# Fitting a minibinder to the helix and sheet of TusD

A phenylalanine projects from a helix of the target into the space between the binder's first strand and its long helix. The target is the sulfurtransferase complex subunit TusD from Buchnera aphidicola, and the binder is a 63-residue miniprotein.

Target sequence: MIYTIIIKGSSCGTENSLSALFFSRALICKNKHKIKSIFFVSDGVLNANKFISPEINEYNLKKKWSIFSLTNKVKLNVCFSAALRRGIIGIKETCNIKILEGNLDIFFKISSLEKLSRHIKISDRVIQF

Starting binder: MKMTIFDKKGYELGELETSEDGETVGVRPNVKSEEQRNFFFDDKEELKDIIKEMMKMLRDFLN

Predicted complex (target, then binder):
Amino acid sequence: MIYTIIIKGSSCGTENSLSALFFSRALICKNKHKIKSIFFVSDGVLNANKFISPEINEYNLKKKWSIFSLTNKVKLNVCFSAALRRGIIGIKETCNIKILEGNLDIFFKISSLEKLSRHIKISDRVIQF
Amino acid sequence: MKMTIFDKKGYELGELETSEDGETVGVRPNVKSEEQRNFFFDDKEELKDIIKEMMKMLRDFLN
């Protein structure tokens, strides 16, 4: 079955992103399922901030998502409007707001809700965390 | 933890919720037609198996 995974929970203050990561790993482990995309929306876009530094006892979820994406060739999509509203800035956006460097992690890609809609249509299941 | 399941059209089919230990998976369906009901319930056992594997991995990670 083909899955699209939507993540609304941040890396901090909720366990939704951690749960989504391990659900995605379990899904791939079954060998009969495929993930079309991982989509970070709402507060979930905060997972893509490359400047997040975990405390000693916290998990580096951004790094774990990056390793998952690289290992399984699954794209990490970040909703454009939610990212901009929350100060997650890609390289293209730096010119518009006159800053020298964006804070979007290199393994995350800015995407539109239109792309999410297309991925939903081709998926057998859509799971939101 | 809780997860929401949608169909291909973006309609909410229901929610799955796990106990803290991952032993039980609660199901709250929101299906409106027999086709949606069959789709949701025919596949729920596979989803439960995936969730149990997820909870096992998560417990191992936290310990």

That residue is TusD Phe23. The binder's helix runs past it and the neighbouring Phe22, while the binder's strand pairs with TusD Val126 and Gln128. All structures and effects here come from computation rather than experiment.

## Round 1

Swapping binder threonine 24 to isoleucine increases predicted affinity, and the variant becomes the incumbent. Neither side chain at this loop position makes steady contact with TusD. Elsewhere, binder Ile5 leaves target Ile127, and binder Glu46 loses its polar links to target Lys32 and His33, so the contacts do not explain the gain.

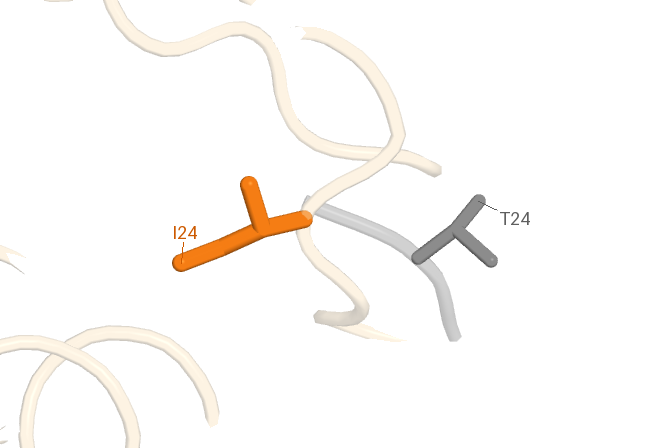
Threonine 24 (gray) to isoleucine (orange), overlaid, with no target residue (otherwise blue) near enough to draw. Only one of the repeated predictions is pictured each time, with dashes for its possible hydrogen bonds; the description keeps to bonds found in a majority of the models.

## Round 2

With isoleucine 50 to histidine, the modelled interface deteriorates sharply. The isoleucine rests against target Phe23 and Leu27, whereas the variant cannot be placed with confidence. A polar ring probably suits this greasy patch poorly.

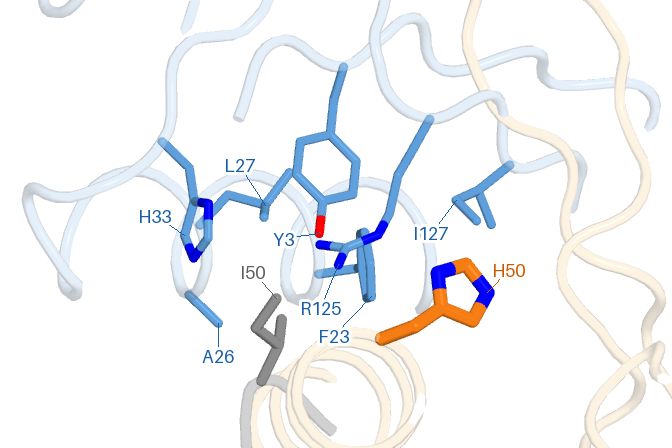
Isoleucine 50 to histidine, overlaid on the earlier pose near target Phe23, Ala26 and Leu27.

## Round 3

Methionine 3 to phenylalanine is predicted to impair binding. Both side chains reach from the binder's strand to target Phe23, Ile127 and Phe129. Since the partners are unchanged, I suspect a rigid ring fits less well than a flexible chain.

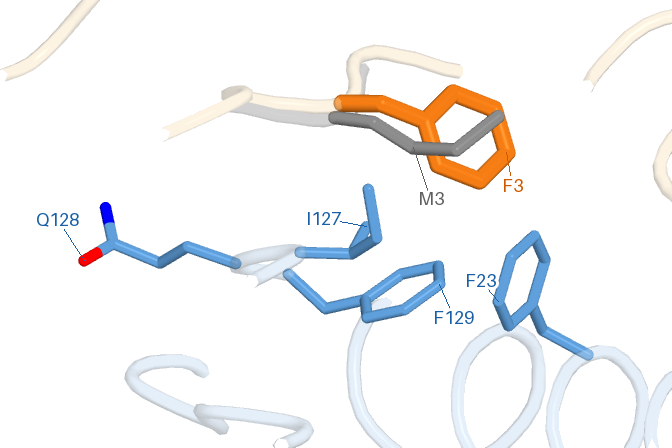
Methionine 3 to phenylalanine, with target Phe23, Ile127 and Phe129.

## Round 4

Leucine 58 to tryptophan leaves predicted affinity about level, so the incumbent stays. The indole keeps target Leu18 and Phe22, reaches Glu15 and hydrogen-bonds to Ser19. Other binder helix residues lose target Cys29, Lys30 and Lys64, which may cancel the benefit.

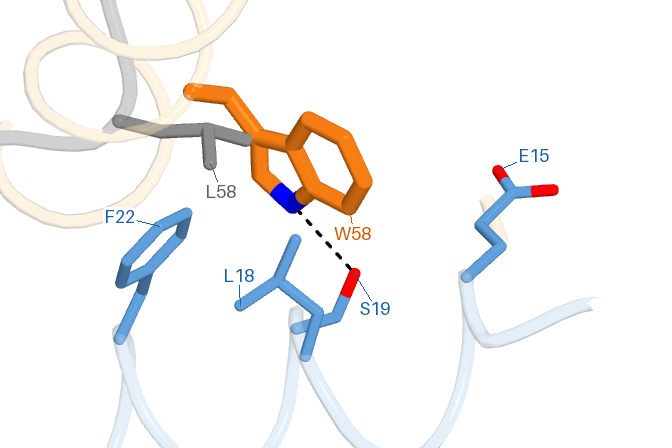
Leucine 58 to tryptophan, with target Glu15, Leu18, Ser19 and Phe22.

## Round 5

The predicted effect of methionine 54 to tyrosine is negative. From the binder's helix, methionine lies against target Phe22 and Phe23. Tyrosine keeps both and adds Ser19, but binder Leu47 loses target Ile127, suggesting that the ring disturbs how the helix sits.

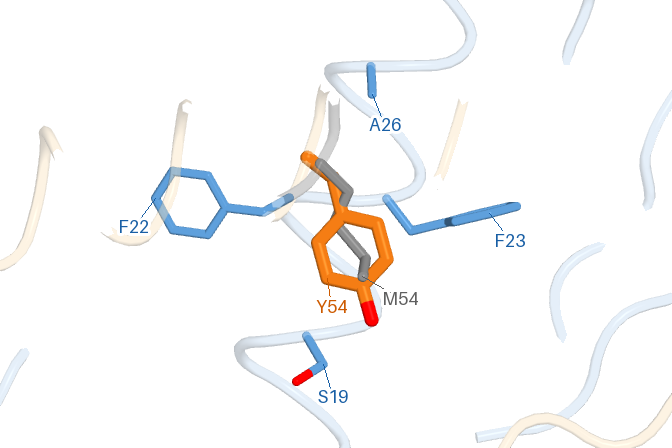
Methionine 54 to tyrosine, with target Ser19, Phe22 and Phe23.

## Round 6

Together, lysine 9 to asparagine and glutamate 53 to leucine improve the modelled interface, and both are carried forward. Loop position 9 has no lasting target contact either way. On the helix, leucine keeps target Ala26 but gives up glutamate's salt bridge to Lys30. That bridge seems dispensable, though neither swap can be credited alone.

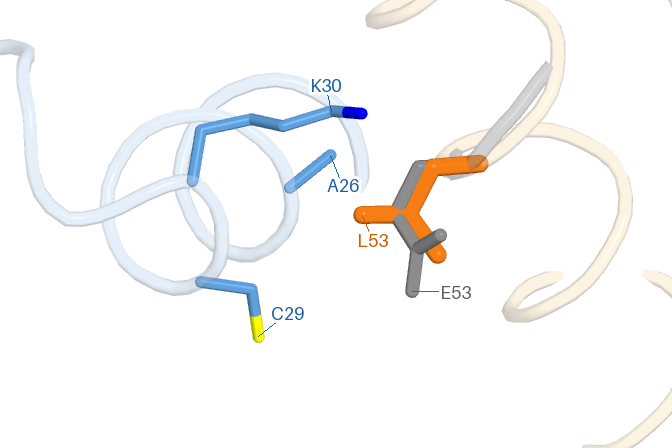
Glutamate 53 to leucine, with target Ala26, Cys29 and Lys30.

## Round 7

Pairing isoleucine 50 to threonine with lysine 52 to glutamate is predicted to be very damaging. No reliable pose emerges. In the incumbent, Lys52 does not engage TusD while Ile50 covers target Phe23 and Leu27, so the smaller, polar threonine is the likelier cause.

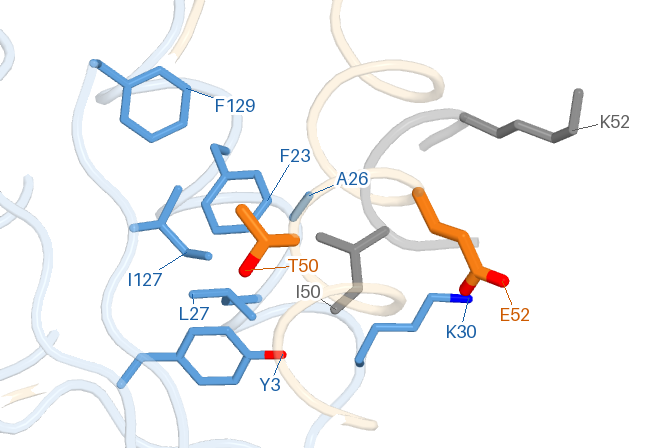
Isoleucine 50 to threonine and lysine 52 to glutamate, overlaid on the earlier pose near target Phe23, Leu27 and Lys30.

## Round 8

On changing aspartate 43 to threonine, predicted affinity increases greatly, giving a new incumbent. This helix position still leans on target Arg125, with a hydrogen bond replacing the salt bridge. Binder Glu46 gains a hydrogen bond to target Tyr3 and contact with His33, although binder Met3 loses target Phe23. The neutral threonine may let this end of the helix settle more snugly.

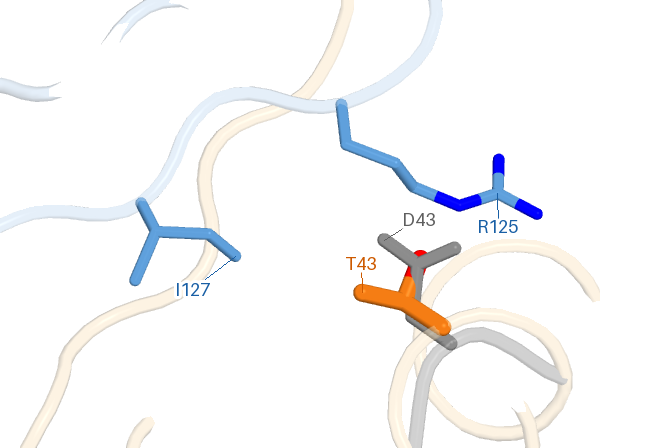
Aspartate 43 to threonine, with target Arg125 and Ile127.

## Round 9

Methionine 54 to isoleucine decreases predicted affinity. Target Phe22 and Phe23 remain in contact, but binder Glu46 and Leu47 lose target Tyr3, and Glu46 also leaves target His33. As with tyrosine, a less adaptable side chain may shift the helix.

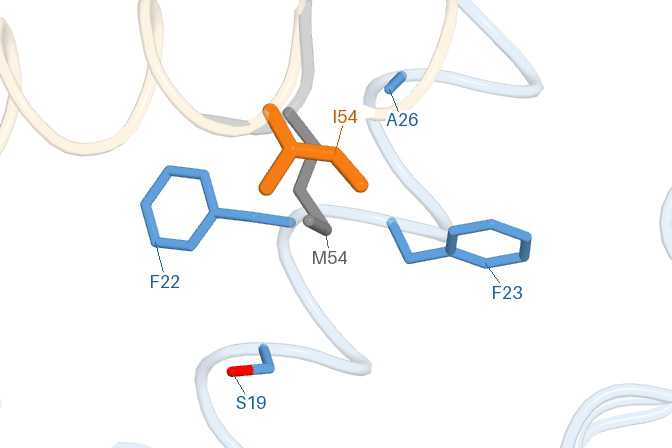
Methionine 54 to isoleucine, with target Phe22 and Phe23.

## Round 10

Methionine 3 to tryptophan has a strongly negative predicted effect. The indole keeps target Phe129 and reaches Phe23 but loses Ile127. Taken with phenylalanine, this suggests that larger rings are progressively harder to fit here.

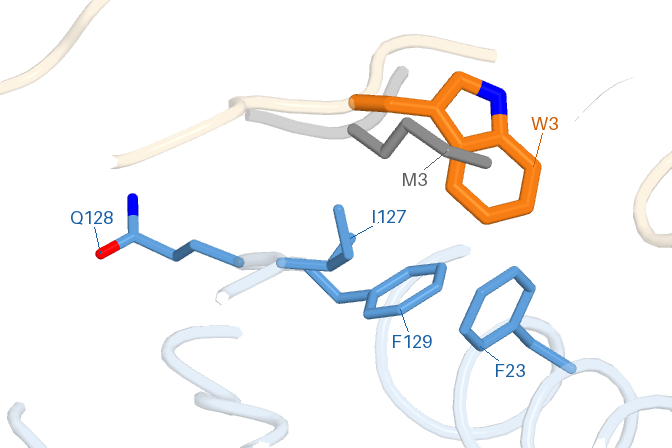
Methionine 3 to tryptophan, with target Phe23, Ile127 and Phe129.

## Round 11

Leucine 47 to arginine, combined with aspartate 49 to glutamine, is predicted to impair binding severely. The variant has no trustworthy placement. The incumbent's Leu47 nestles against target Tyr3 and Phe23, while its Asp49 only grazes target Lys30. Putting a charge into that aromatic patch is the probable cost, though the swaps are not separated.

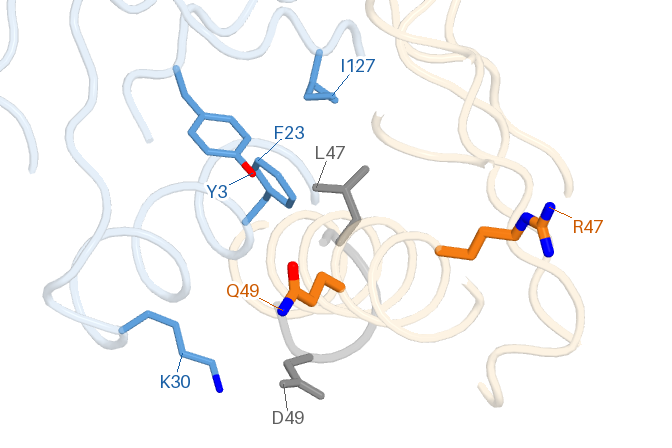
Leucine 47 to arginine and aspartate 49 to glutamine, overlaid on the earlier pose near target Tyr3, Phe23 and Lys30.

## Round 12

Phenylalanine 39 to tryptophan is predicted to be tolerated, without displacing the incumbent. This helix residue only brushes target Asp124 and Arg125. The larger ring lies more fully against Asp124, apparently to little benefit.

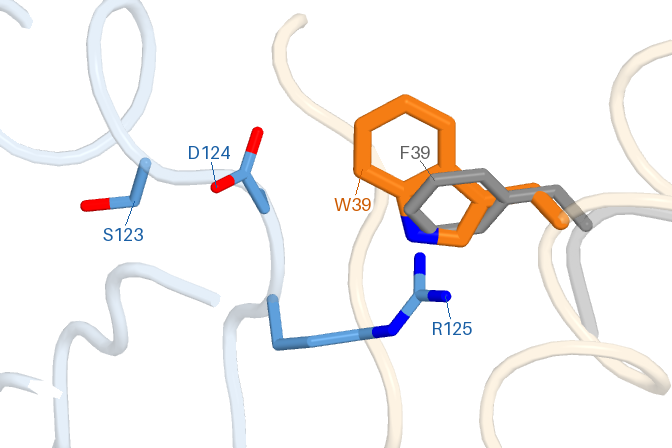
Phenylalanine 39 to tryptophan, with target Ser123, Asp124 and Arg125.

## Round 13

Shortening glutamate 46 to aspartate has a neutral predicted effect and is not kept. The shorter acid loses target Tyr3 and His33 but retains target Met1 and the Arg125 salt bridge. The lost contacts therefore seem optional, which cautions against using them to explain round 8.

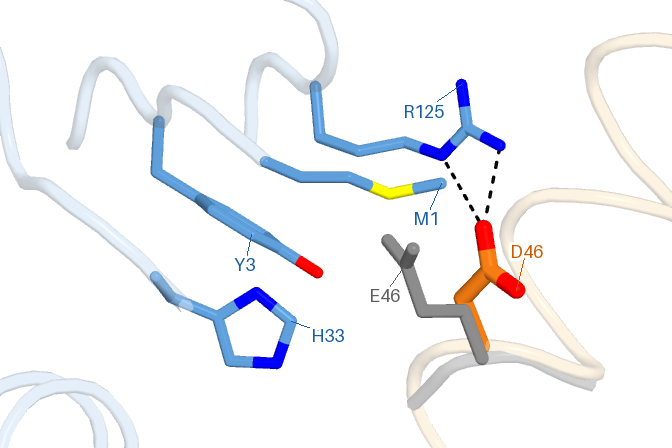
Glutamate 46 to aspartate, with target Met1, Tyr3, His33 and Arg125.

## Round 14

With phenylalanine 39 to isoleucine, predicted affinity holds steady and the incumbent remains. Of the faint contacts with target Asp124 and Arg125, only the latter survives. A new hydrogen bond from binder Lys8 to the backbone of target Ser123 brings no evident advantage.

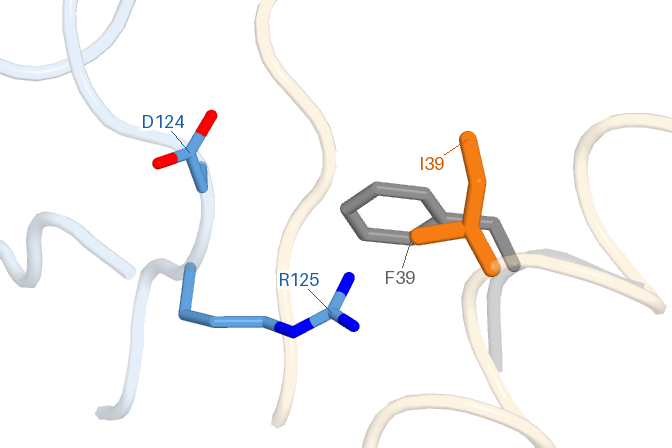
Phenylalanine 39 to isoleucine, with target Asp124 and Arg125.

## Round 15

Aspartate 49 to serine leaves the modelled interface essentially unchanged and is not adopted. Either residue merely skims target Lys30 from the binder's helix, so the negative charge probably contributes little.

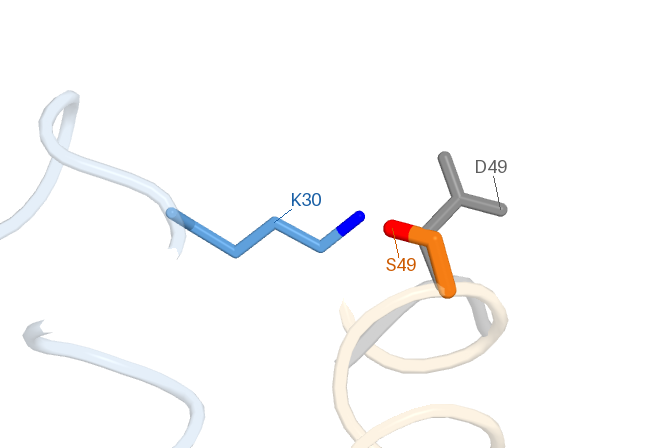
Aspartate 49 to serine, with target Lys30.

## Round 16

When leucine 53 to asparagine accompanies phenylalanine 61 to leucine, the modelled interface deteriorates. Asparagine hardly reaches target Ala26 and Lys30, which the leucine covered. Position 61 keeps target Phe22 but loses Tyr59 and Lys64, and binder Leu62 also leaves Tyr59. Either loss of packing could be responsible.

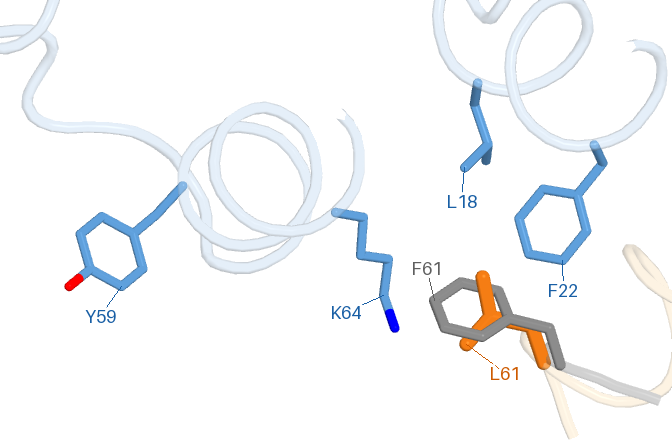
Phenylalanine 61 to leucine, with target Phe22, Tyr59 and Lys64.

## Round 17

Phenylalanine 39 to leucine plus leucine 53 to lysine is predicted to be tolerated, and the incumbent stands. Position 39 stays marginal, while lysine keeps target Ala26 and trades Lys30 for Cys29. Its long aliphatic stem may stand in for leucine. Elsewhere, binder Lys8 gains target Lys121 and binder Leu62 loses target Tyr59.

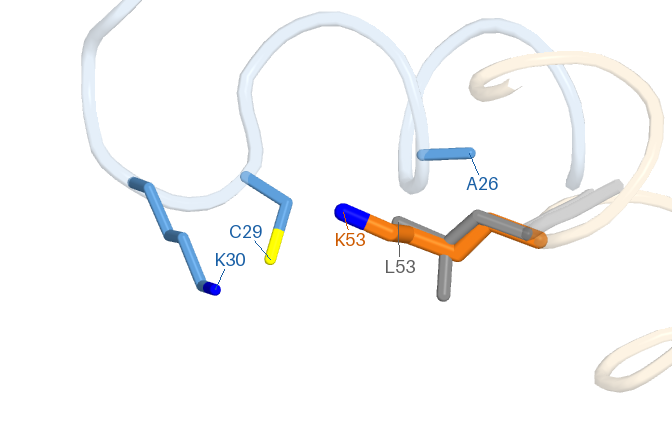
Leucine 53 to lysine, with target Ala26, Cys29 and Lys30.

## Round 18

Phenylalanine 6 to lysine makes little difference to predicted affinity and is not retained. The backbone hydrogen bond to target Val126 persists, as does packing against Val126 and Gln128, and lysine adds a hydrogen bond to Gln128. Strand pairing seems to matter more here than the ring.

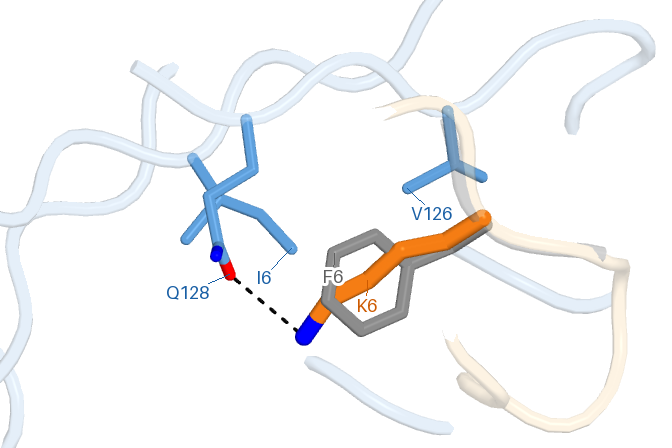
Phenylalanine 6 to lysine, with target Ile6, Val126 and Gln128.

## Round 19

After isoleucine 50 to alanine, predicted affinity decreases steeply. The methyl group loses target Leu27 and scarcely reaches Phe23, while binder Glu46 parts from target Met1, Tyr3 and His33. Being nonpolar is apparently not enough without the volume to fill this space.

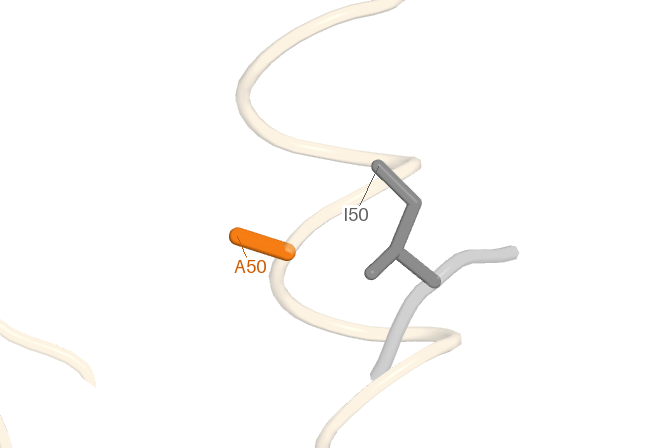
Isoleucine 50 to alanine, overlaid, with no target residue near enough to draw.

## What TusD wants from a binder

The best design is the incumbent from round 8, carrying Asn9, Ile24, Thr43 and Leu53, with a modelled interface far better than the starting one.

Final binder: MKMTIFDKNGYELGELETSEDGEIVGVRPNVKSEEQRNFFFDTKEELKDIIKLMMKMLRDFLN

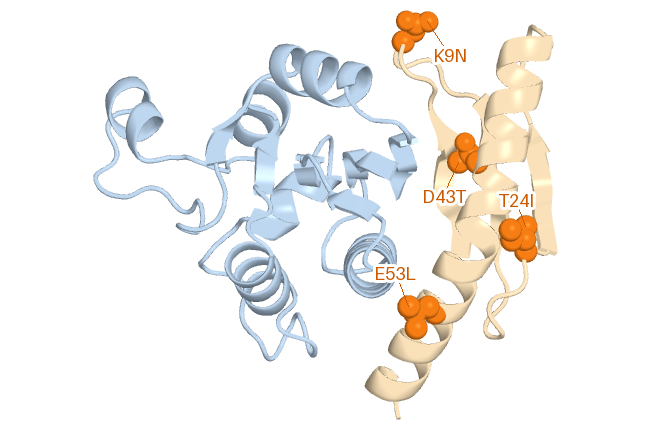
The final complex, with TusD pale blue, the binder pale orange and side chains that differ from the start as orange spheres.

The predictions favor a helix with a well-fitted hydrophobic face over target Phe22, Phe23 and Leu27. Binder position 50 is the clearest case, calling for a bulky aliphatic residue such as isoleucine. Flexible methionine is preferred at binder positions 3 and 54. Binder Leu47 and Phe61 also look worth keeping, although that evidence comes from paired swaps.

Beside target Arg125, the models prefer threonine to aspartate at binder position 43 and accept either acid at 46. The binder's strand pairs with target Gln128 and Val126 through the backbone at positions 4 and 6. Binder side chains 6, 39, 49 and 58 tolerate the changes tried, and 53 appears to accept leucine or lysine.

The predictions argue against small or polar residues at binder position 50, aromatic rings at 3, tyrosine or isoleucine at 54, and probably a charge at 47.